User: How does a nanobody grip a small, mostly helical surface where greasy methionine and leucine side chains lie among charges of both signs? The target is the carrier domain of the hybrid PKS-NRPS synthetase opdA from Penicillium oxalicum.

Target sequence: PKLSLRQSELRILWEKVLPPTSHPLMAESDFFLEGGNSLRLLKLQHAIKESMGTSITTRELYEASTLQKMTMLVDLER

Starting nanobody sequence: EVQLVESGGGLVQPGGSLRLSCAASGRTDGILLTGWFRQAPGKGRELVASISSDGDSTYYPDSVEGRFTISRDNAKRMVYLQMNSLRAEDTAVYYCAALARRRGGGLELYWGQGTQVTVSS

In silico complex, binder last:
Amino acid sequence: PKLSLRQSELRILWEKVLPPTSHPLMAESDFFLEGGNSLRLLKLQHAIKESMGTSITTRELYEASTLQKMTMLVDLER
Amino acid sequence: EVQLVESGGGLVQPGGSLRLSCAASGRTDGILLTGWFRQAPGKGRELVASISSDGDSTYYPDSVEGRFTISRDNAKRMVYLQMNSLRAEDTAVYYCAALARRRGGGLELYWGQGTQVTVSS
Repeated sequence: PKLSLRQSELRILWEKVLPPTSHPLMAESDFFLEGGNSLRLLKLQHAIKESMGTSITTRELYEASTLQKMTMLVDLER
Repeated sequence: EVQLVESGGGLVQPGGSLRLSCAASGRTDGILLTGWFRQAPGKGRELVASISSDGDSTYYPDSVEGRFTISRDNAKRMVYLQMNSLRAEDTAVYYCAALARRRGGGLELYWGQGTQVTVSS
């Protein structure tokens, strides 16, 4: 699967907070189906702020929980 | 649910211009942002422009910055992509997509069926 550069940047952050996966994360991968939870989402929020400079609420991240949707939100909110 | 219909694709020579249109219908009041993606053969979908529902924020990747301009007309529920200085590598199917709230909560990404843009001599 081919991720955009921005999706790949966000995927790296997902991989830092999620448990190891047996398959590559794809655009349609869902953070919670890949082992995410409320605590891991908070860690992801922090990582997004530190690495990408974007402040996004946990509600927004929860609602846009696939890699593709979350990347669109992060890109626009910077 | 949101329905999106693209138009304006076609064949154009290098250096030329095209304007794509995306008409939105259905439950459009929940749209947070609309974007244009493109997909060339054998490649993944690449976001090339996005615009917030209020029009205040736009995003472009480096590959199209300065050549593509996204705009919206809320009264007509239209989003446009002005593509200038077109190159062969811009050849792709272009899709309109909207990130919008669903009735049960959460955000969903709705897609149009695509319009072909071909840049060739």

Model: It has to cover the nonpolar patch while leaving nearby charges with water or a partner. All structures and binding effects here are computed rather than measured, and numbering is sequential along each chain.

In the starting model, the binder's L33, F37 and L109 gather around target M72, while its L33 and S57 meet target L76. The binder's CDR3 loop pairs R101 with target E63 and E108 with target K69. Each mutant is compared with the best design so far.

User: What does R101K/L107V do in CDR3?

Model: This pair is predicted to diminish binding sharply, and no reliable complex emerges. Binder R101 forms a salt bridge with target E63, while binder L107 rests on target E63 and A64 and hydrogen-bonds through its backbone to E63 and K69. Lysine keeps the charge but loses arginine's broad hydrogen-bonding head, and valine is shorter and branches beside the backbone. Either mutation could be responsible.

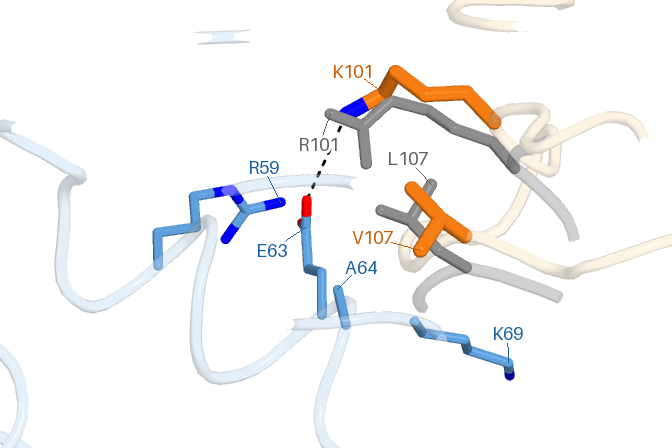
R101K/L107V beside target R59, E63, A64 and K69, with old side chains in gray, new ones in orange and target residues in blue. In every panel, a dashed line is a polar contact in that particular model; a bond that most other predictions lack is treated as absent in the text.

User: And L107M?

Model: It is predicted to boost binding. Methionine preserves leucine's backbone hydrogen bonds and its contacts with target E63 and A64, and also reaches target L73. A longer, flexible nonpolar chain probably fits this edge of the greasy patch better. This mutant becomes the best design so far.

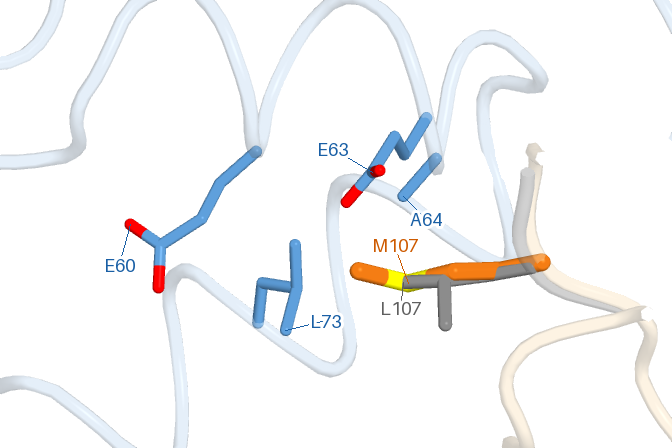
L107M with target E60, E63, A64 and L73.

User: What about S50K in CDR2?

Model: That mutation is computed to be strongly unfavorable. The binder's serine only grazes target L76, and with lysine the model finds no convincing arrangement. A long, charged side chain may lack both room and a partner so close to the nonpolar patch.

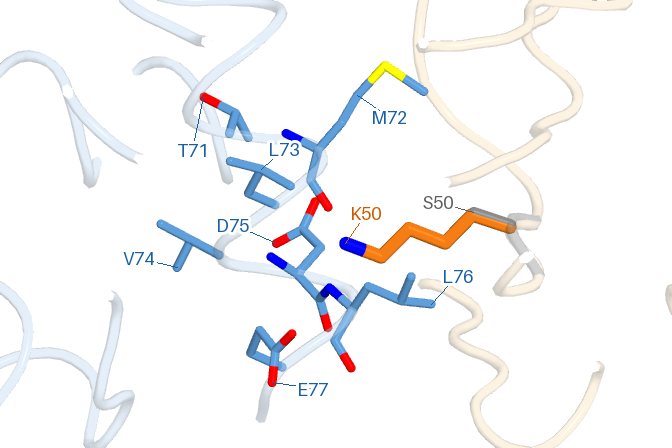
S50K laid onto the earlier design's pose, with target residues T71 through E77.

User: How does S52V/M107N fare?

Model: Predicted binding is greatly diminished, with no dependable pose. Binder S52 lightly brushes target L76, so valine might crowd that spot. Asparagine puts a short, polar amide where binder M107 reaches target A64 and L73. Because the mutations come together, their effects cannot be separated.

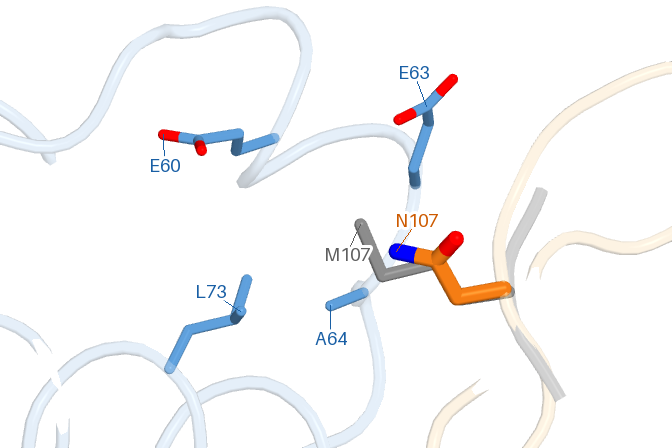
M107N laid onto the earlier design's pose, with target E60, E63, A64 and L73.

User: What happens with L32V/D56S, in CDR1 and CDR2?

Model: Together they are predicted to boost binding substantially. Neither original residue has a lasting contact with the target. Afterward, binder V32 just skims target L73 and binder S56 still has no steady partner, so the contacts do not explain the gain. Loop shape or the removal of a negative charge might matter, but neither mutation can take the credit alone. Both join M107 in the best design so far.

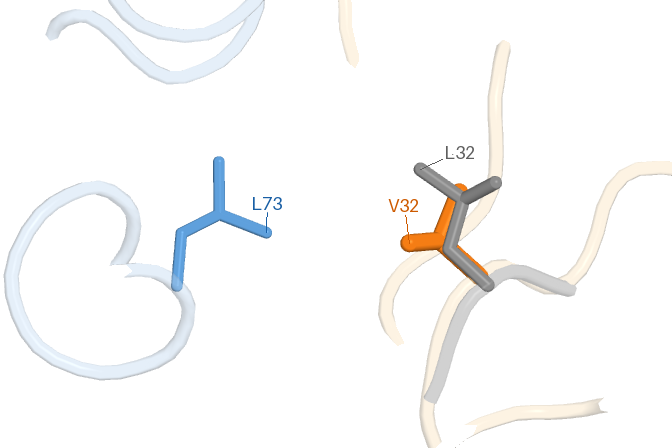
L32V with target L73.

User: What is the effect of Y59R/R101Y?

Model: The combination is computed to be highly unfavorable and yields no trustworthy complex. Binder Y59, in CDR2, lies against target D75, and binder R101 both leans on target E63 and pairs with its charge. Tyrosine at 101 cannot make that salt bridge, while arginine at 59 replaces a flat ring with a flexible cation. Either change could destabilize the interface.

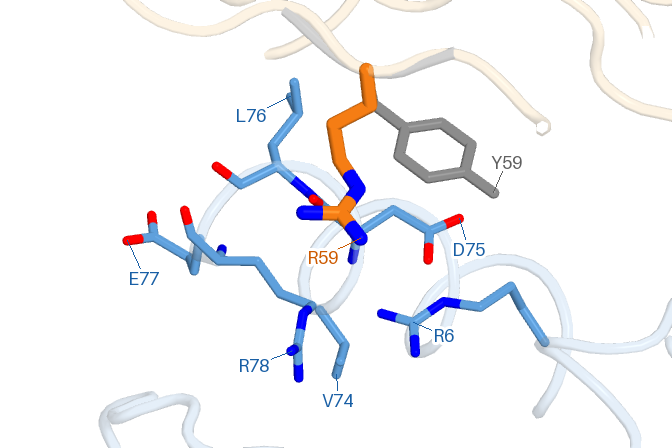
Binder Y59R laid onto the earlier design's pose, with target R6, V74, D75, L76, E77 and R78.

User: And L33I in CDR1?

Model: Predicted binding is essentially unchanged. Isoleucine keeps leucine's contacts with target M72 and L76 and adds L73, but binder L99 loses its own hold on L73. Binder R101 also ceases to sit near the like-charged target R59. The packing seems to be redistributed without a net gain, and leucine stays.

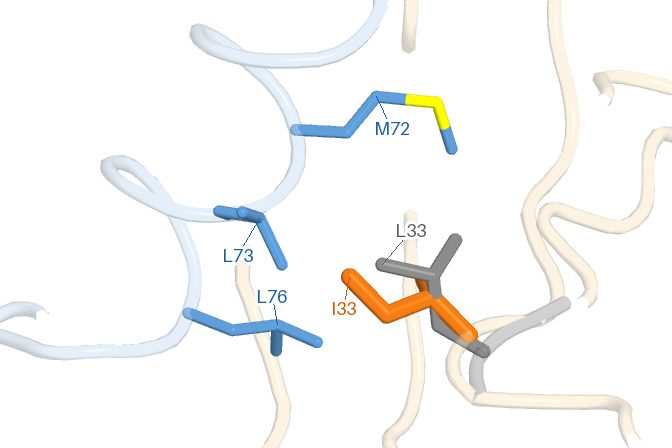
L33I with target M72, L73 and L76.

User: What does L109D do in CDR3?

Model: It is predicted to diminish binding severely. The binder's leucine covers target Q68 and M72, and with aspartate no credible pose remains. A short carboxylate is costly to pull out of water and probably makes a poor cover for methionine.

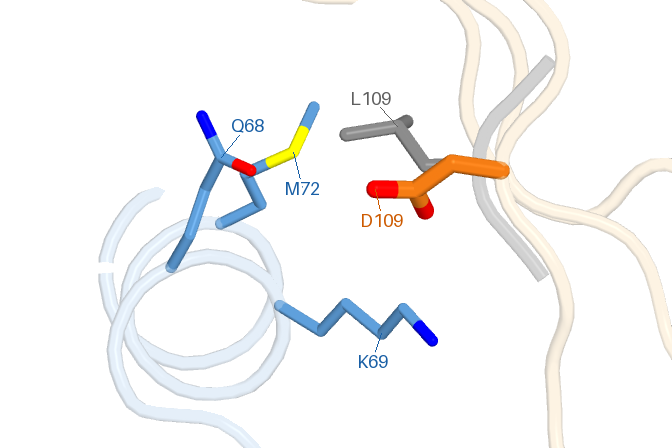
L109D laid onto the earlier design's pose, with target Q68, K69 and M72.

User: How about S52Y?

Model: The computed effect is very unfavorable. Where the binder's serine makes glancing contact with target L76, tyrosine leaves the model unable to settle on a complex. This mutant isolates position 52 and suggests little room for added bulk, which would also fit the earlier pair containing S52V.

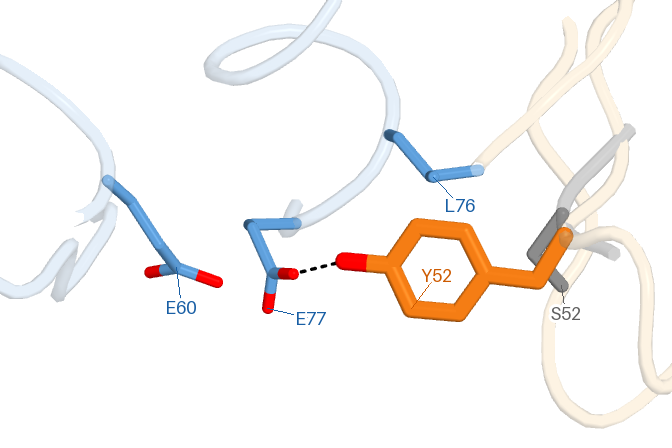
S52Y with target E60, L76 and E77.

User: And S53G, next door?

Model: It makes no appreciable difference to predicted binding. Neither serine nor glycine at this CDR2 position holds a steady target contact. Elsewhere, binder L33 picks up target L73 and binder R101 is no longer close to target R59, without a net benefit. Serine is kept.

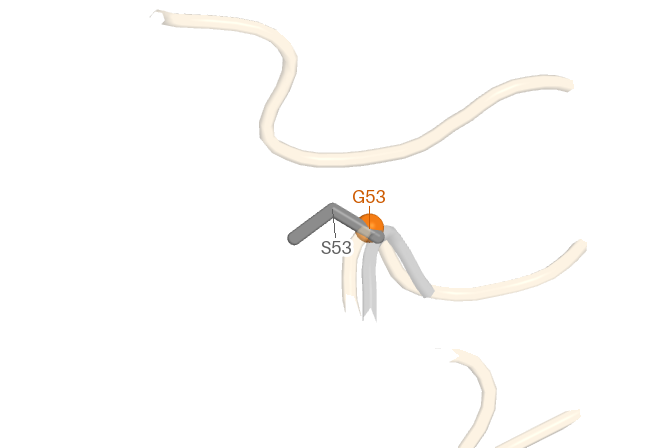
S53G, with no target residue close enough to be drawn.

User: What does S57K do in the same loop?

Model: This mutation is computed to be favorable. The binder's serine by now only brushes target L76, whereas lysine lies along target E77 and forms a salt bridge with it. Its length and charge seem to suit the acidic rim of the patch, in contrast to position 50, where lysine may have no such partner. K57 is carried into the best design so far.

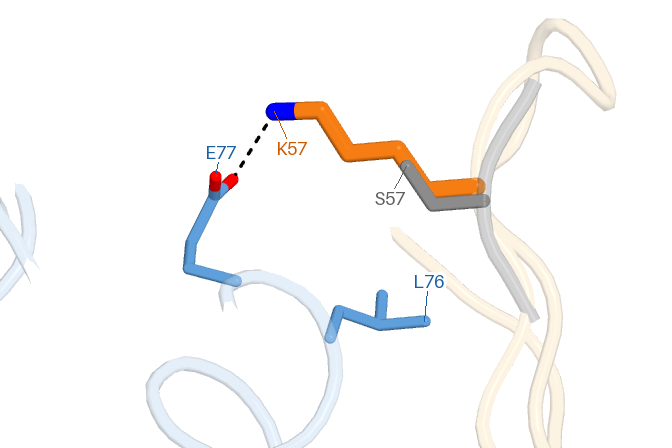
S57K with target L76 and E77.

User: What about L109E?

Model: Glutamate here is predicted to diminish binding markedly. It hydrogen-bonds to target Q68 and rests against K69, but gives up leucine's contact with M72. Binder E108 also loses its salt bridge to target K69, and binder L99 lets go of target L73. The new polar contact apparently cannot repay the lost nonpolar cover and the disturbance to its neighbors.

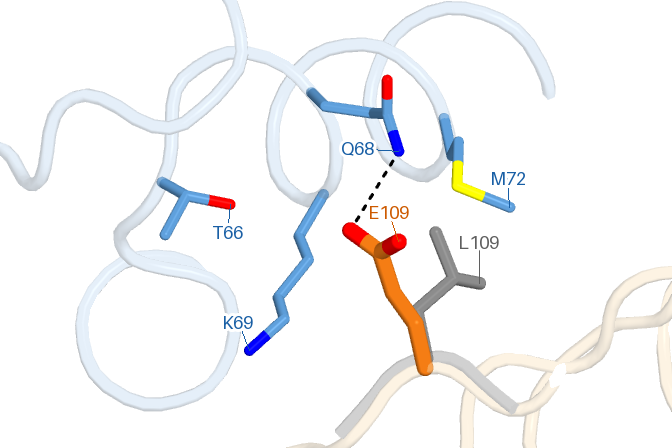
L109E with target T66, Q68, K69 and M72.

User: How does L33G/Y59P compare?

Model: It is computed to be strongly unfavorable. Binder L33 sits against target M72, L73 and L76, while glycine scarcely reaches M72 and L76. Binder Y59 spans target D75, L76 and R78, and proline retains only D75. Binder L109 also leaves target M72, although binder L99 moves onto it, and binder R101 parts from target R59. Thinner packing is the likely cause, but this pair cannot show each mutation's share.

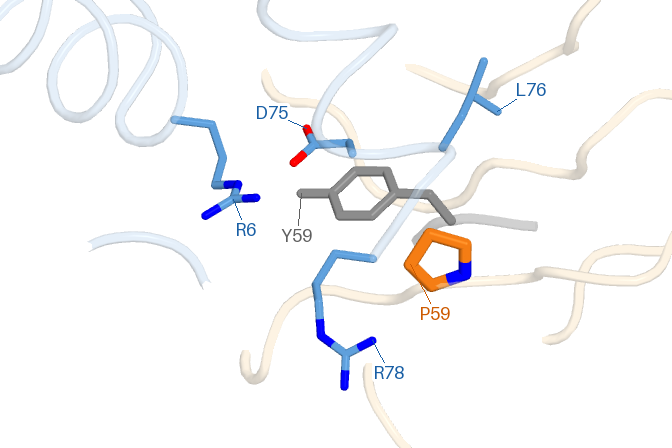
Y59P with target R6, D75, L76 and R78.

User: And L109R?

Model: A large drop in binding is predicted. Leucine's contacts with target Q68 and M72 give way to a model with no well-defined pose. Aspartate, glutamate and arginine all fare poorly, so the sign of the charge does not appear to be the issue. The position probably needs a nonpolar side chain against M72.

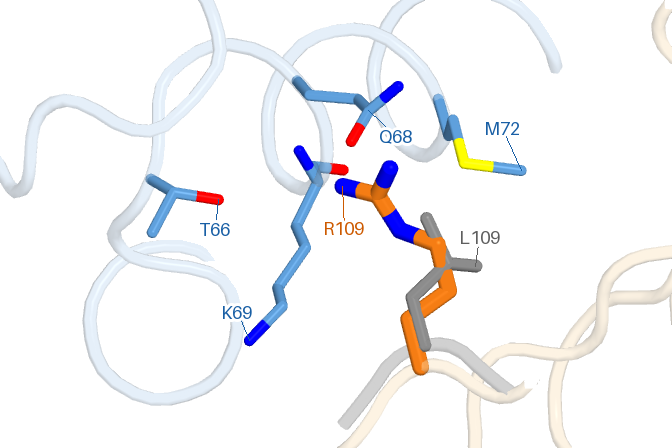
L109R laid onto the earlier design's pose, with target T66, Q68, K69 and M72.

User: What does L33I do now that K57 is present?

Model: The computed effect is again neutral. Both leucine and isoleucine contact target M72, L73 and L76, though with isoleucine binder L99 again loses L73. Either isomer seems to supply enough nonpolar bulk, and leucine remains.

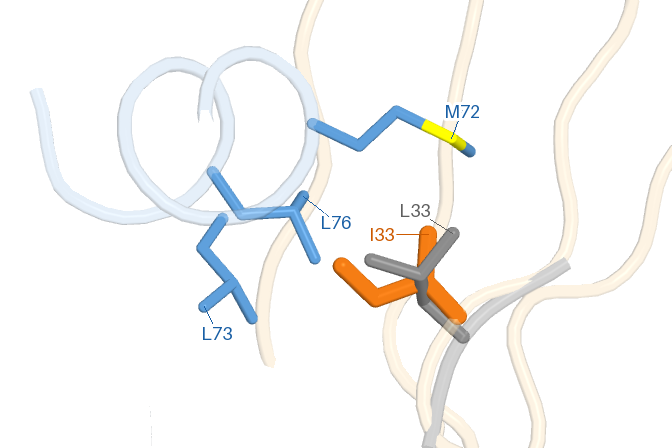
L33I in the K57 background, with target M72, L73 and L76.

User: And L33G alone?

Model: It is predicted to diminish binding greatly. Leucine's packing across target M72, L73 and L76 shrinks to faint contact with M72 and L76, and binder Y59 loses L76 too. Binder L99 gains target M72, binder M107 gains target A64, and binder R101 leaves the vicinity of target R59, but these shifts do not compensate. Removing this side chain likely leaves a gap at the center of the interface. It is enough for a large loss by itself, so the cost of Y59P remains unknown.

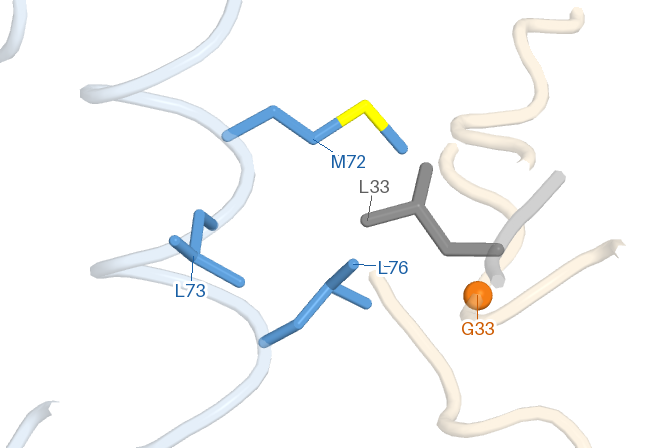
L33G with target M72, L73 and L76.

User: What about I51T in CDR2?

Model: Predicted binding stays about level. Isoleucine and threonine both make only marginal contact with target L76, so the added polarity seems to matter little to the interface. Isoleucine is retained.

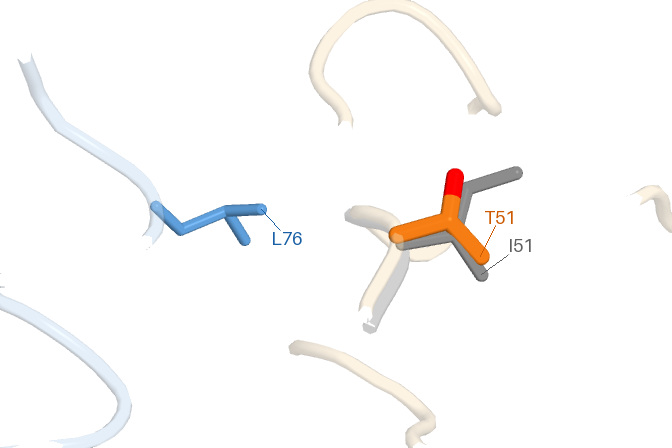
I51T with target L76.

User: Which design is best overall, and what does this target want from a binder?

Model: The best carries L32V/D56S/S57K/L107M. It is predicted to bind far better than the starting nanobody, with a confidently modelled interface.

Final sequence: EVQLVESGGGLVQPGGSLRLSCAASGRTDGIVLTGWFRQAPGKGRELVASISSDGSKTYYPDSVEGRFTISRDNAKRMVYLQMNSLRAEDTAVYYCAALARRRGGGMELYWGQGTQVTVSS

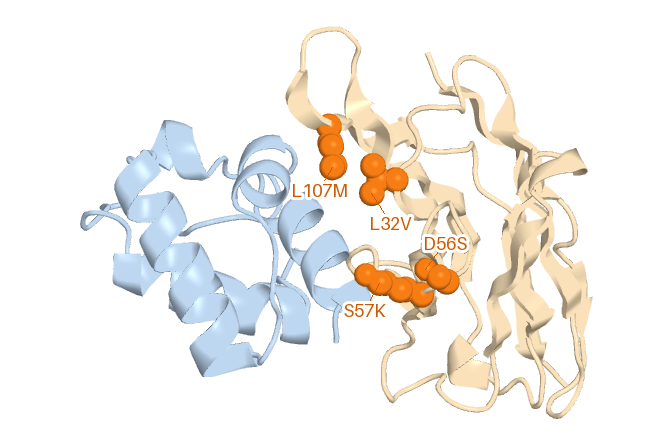
The whole final complex, with the target in pale blue, the binder in pale orange and side chains that differ from the start as orange spheres.

The predictions favor a nonpolar cover over target M72, L73 and L76, supplied by binder L33, F37, L99 and L109, with Y59 extending across target D75, L76 and R78. Position 33 needs bulk, either leucine or isoleucine, and position 109 does best with leucine among the residues tried. Methionine is preferred to leucine at 107, where the backbone hydrogen-bonds to target E63 and K69, although its extra contact with L73 does not persist in the final model.

Around that center, the predictions favor matched charges: binder K57 with target E77, binder R101 with target E63 and binder E108 with target K69. The backbone of binder Y60 adds a hydrogen bond to target R78. Of these charges, only K57 is tested on its own, and V32 and S56 are supported only as a pair.

The computed results argue against a charge at binder position 109, glycine at 33, lysine at 50 and a large side chain at 52. They favor keeping the center greasy and snug, with charges at the rim where an opposite charge is within reach.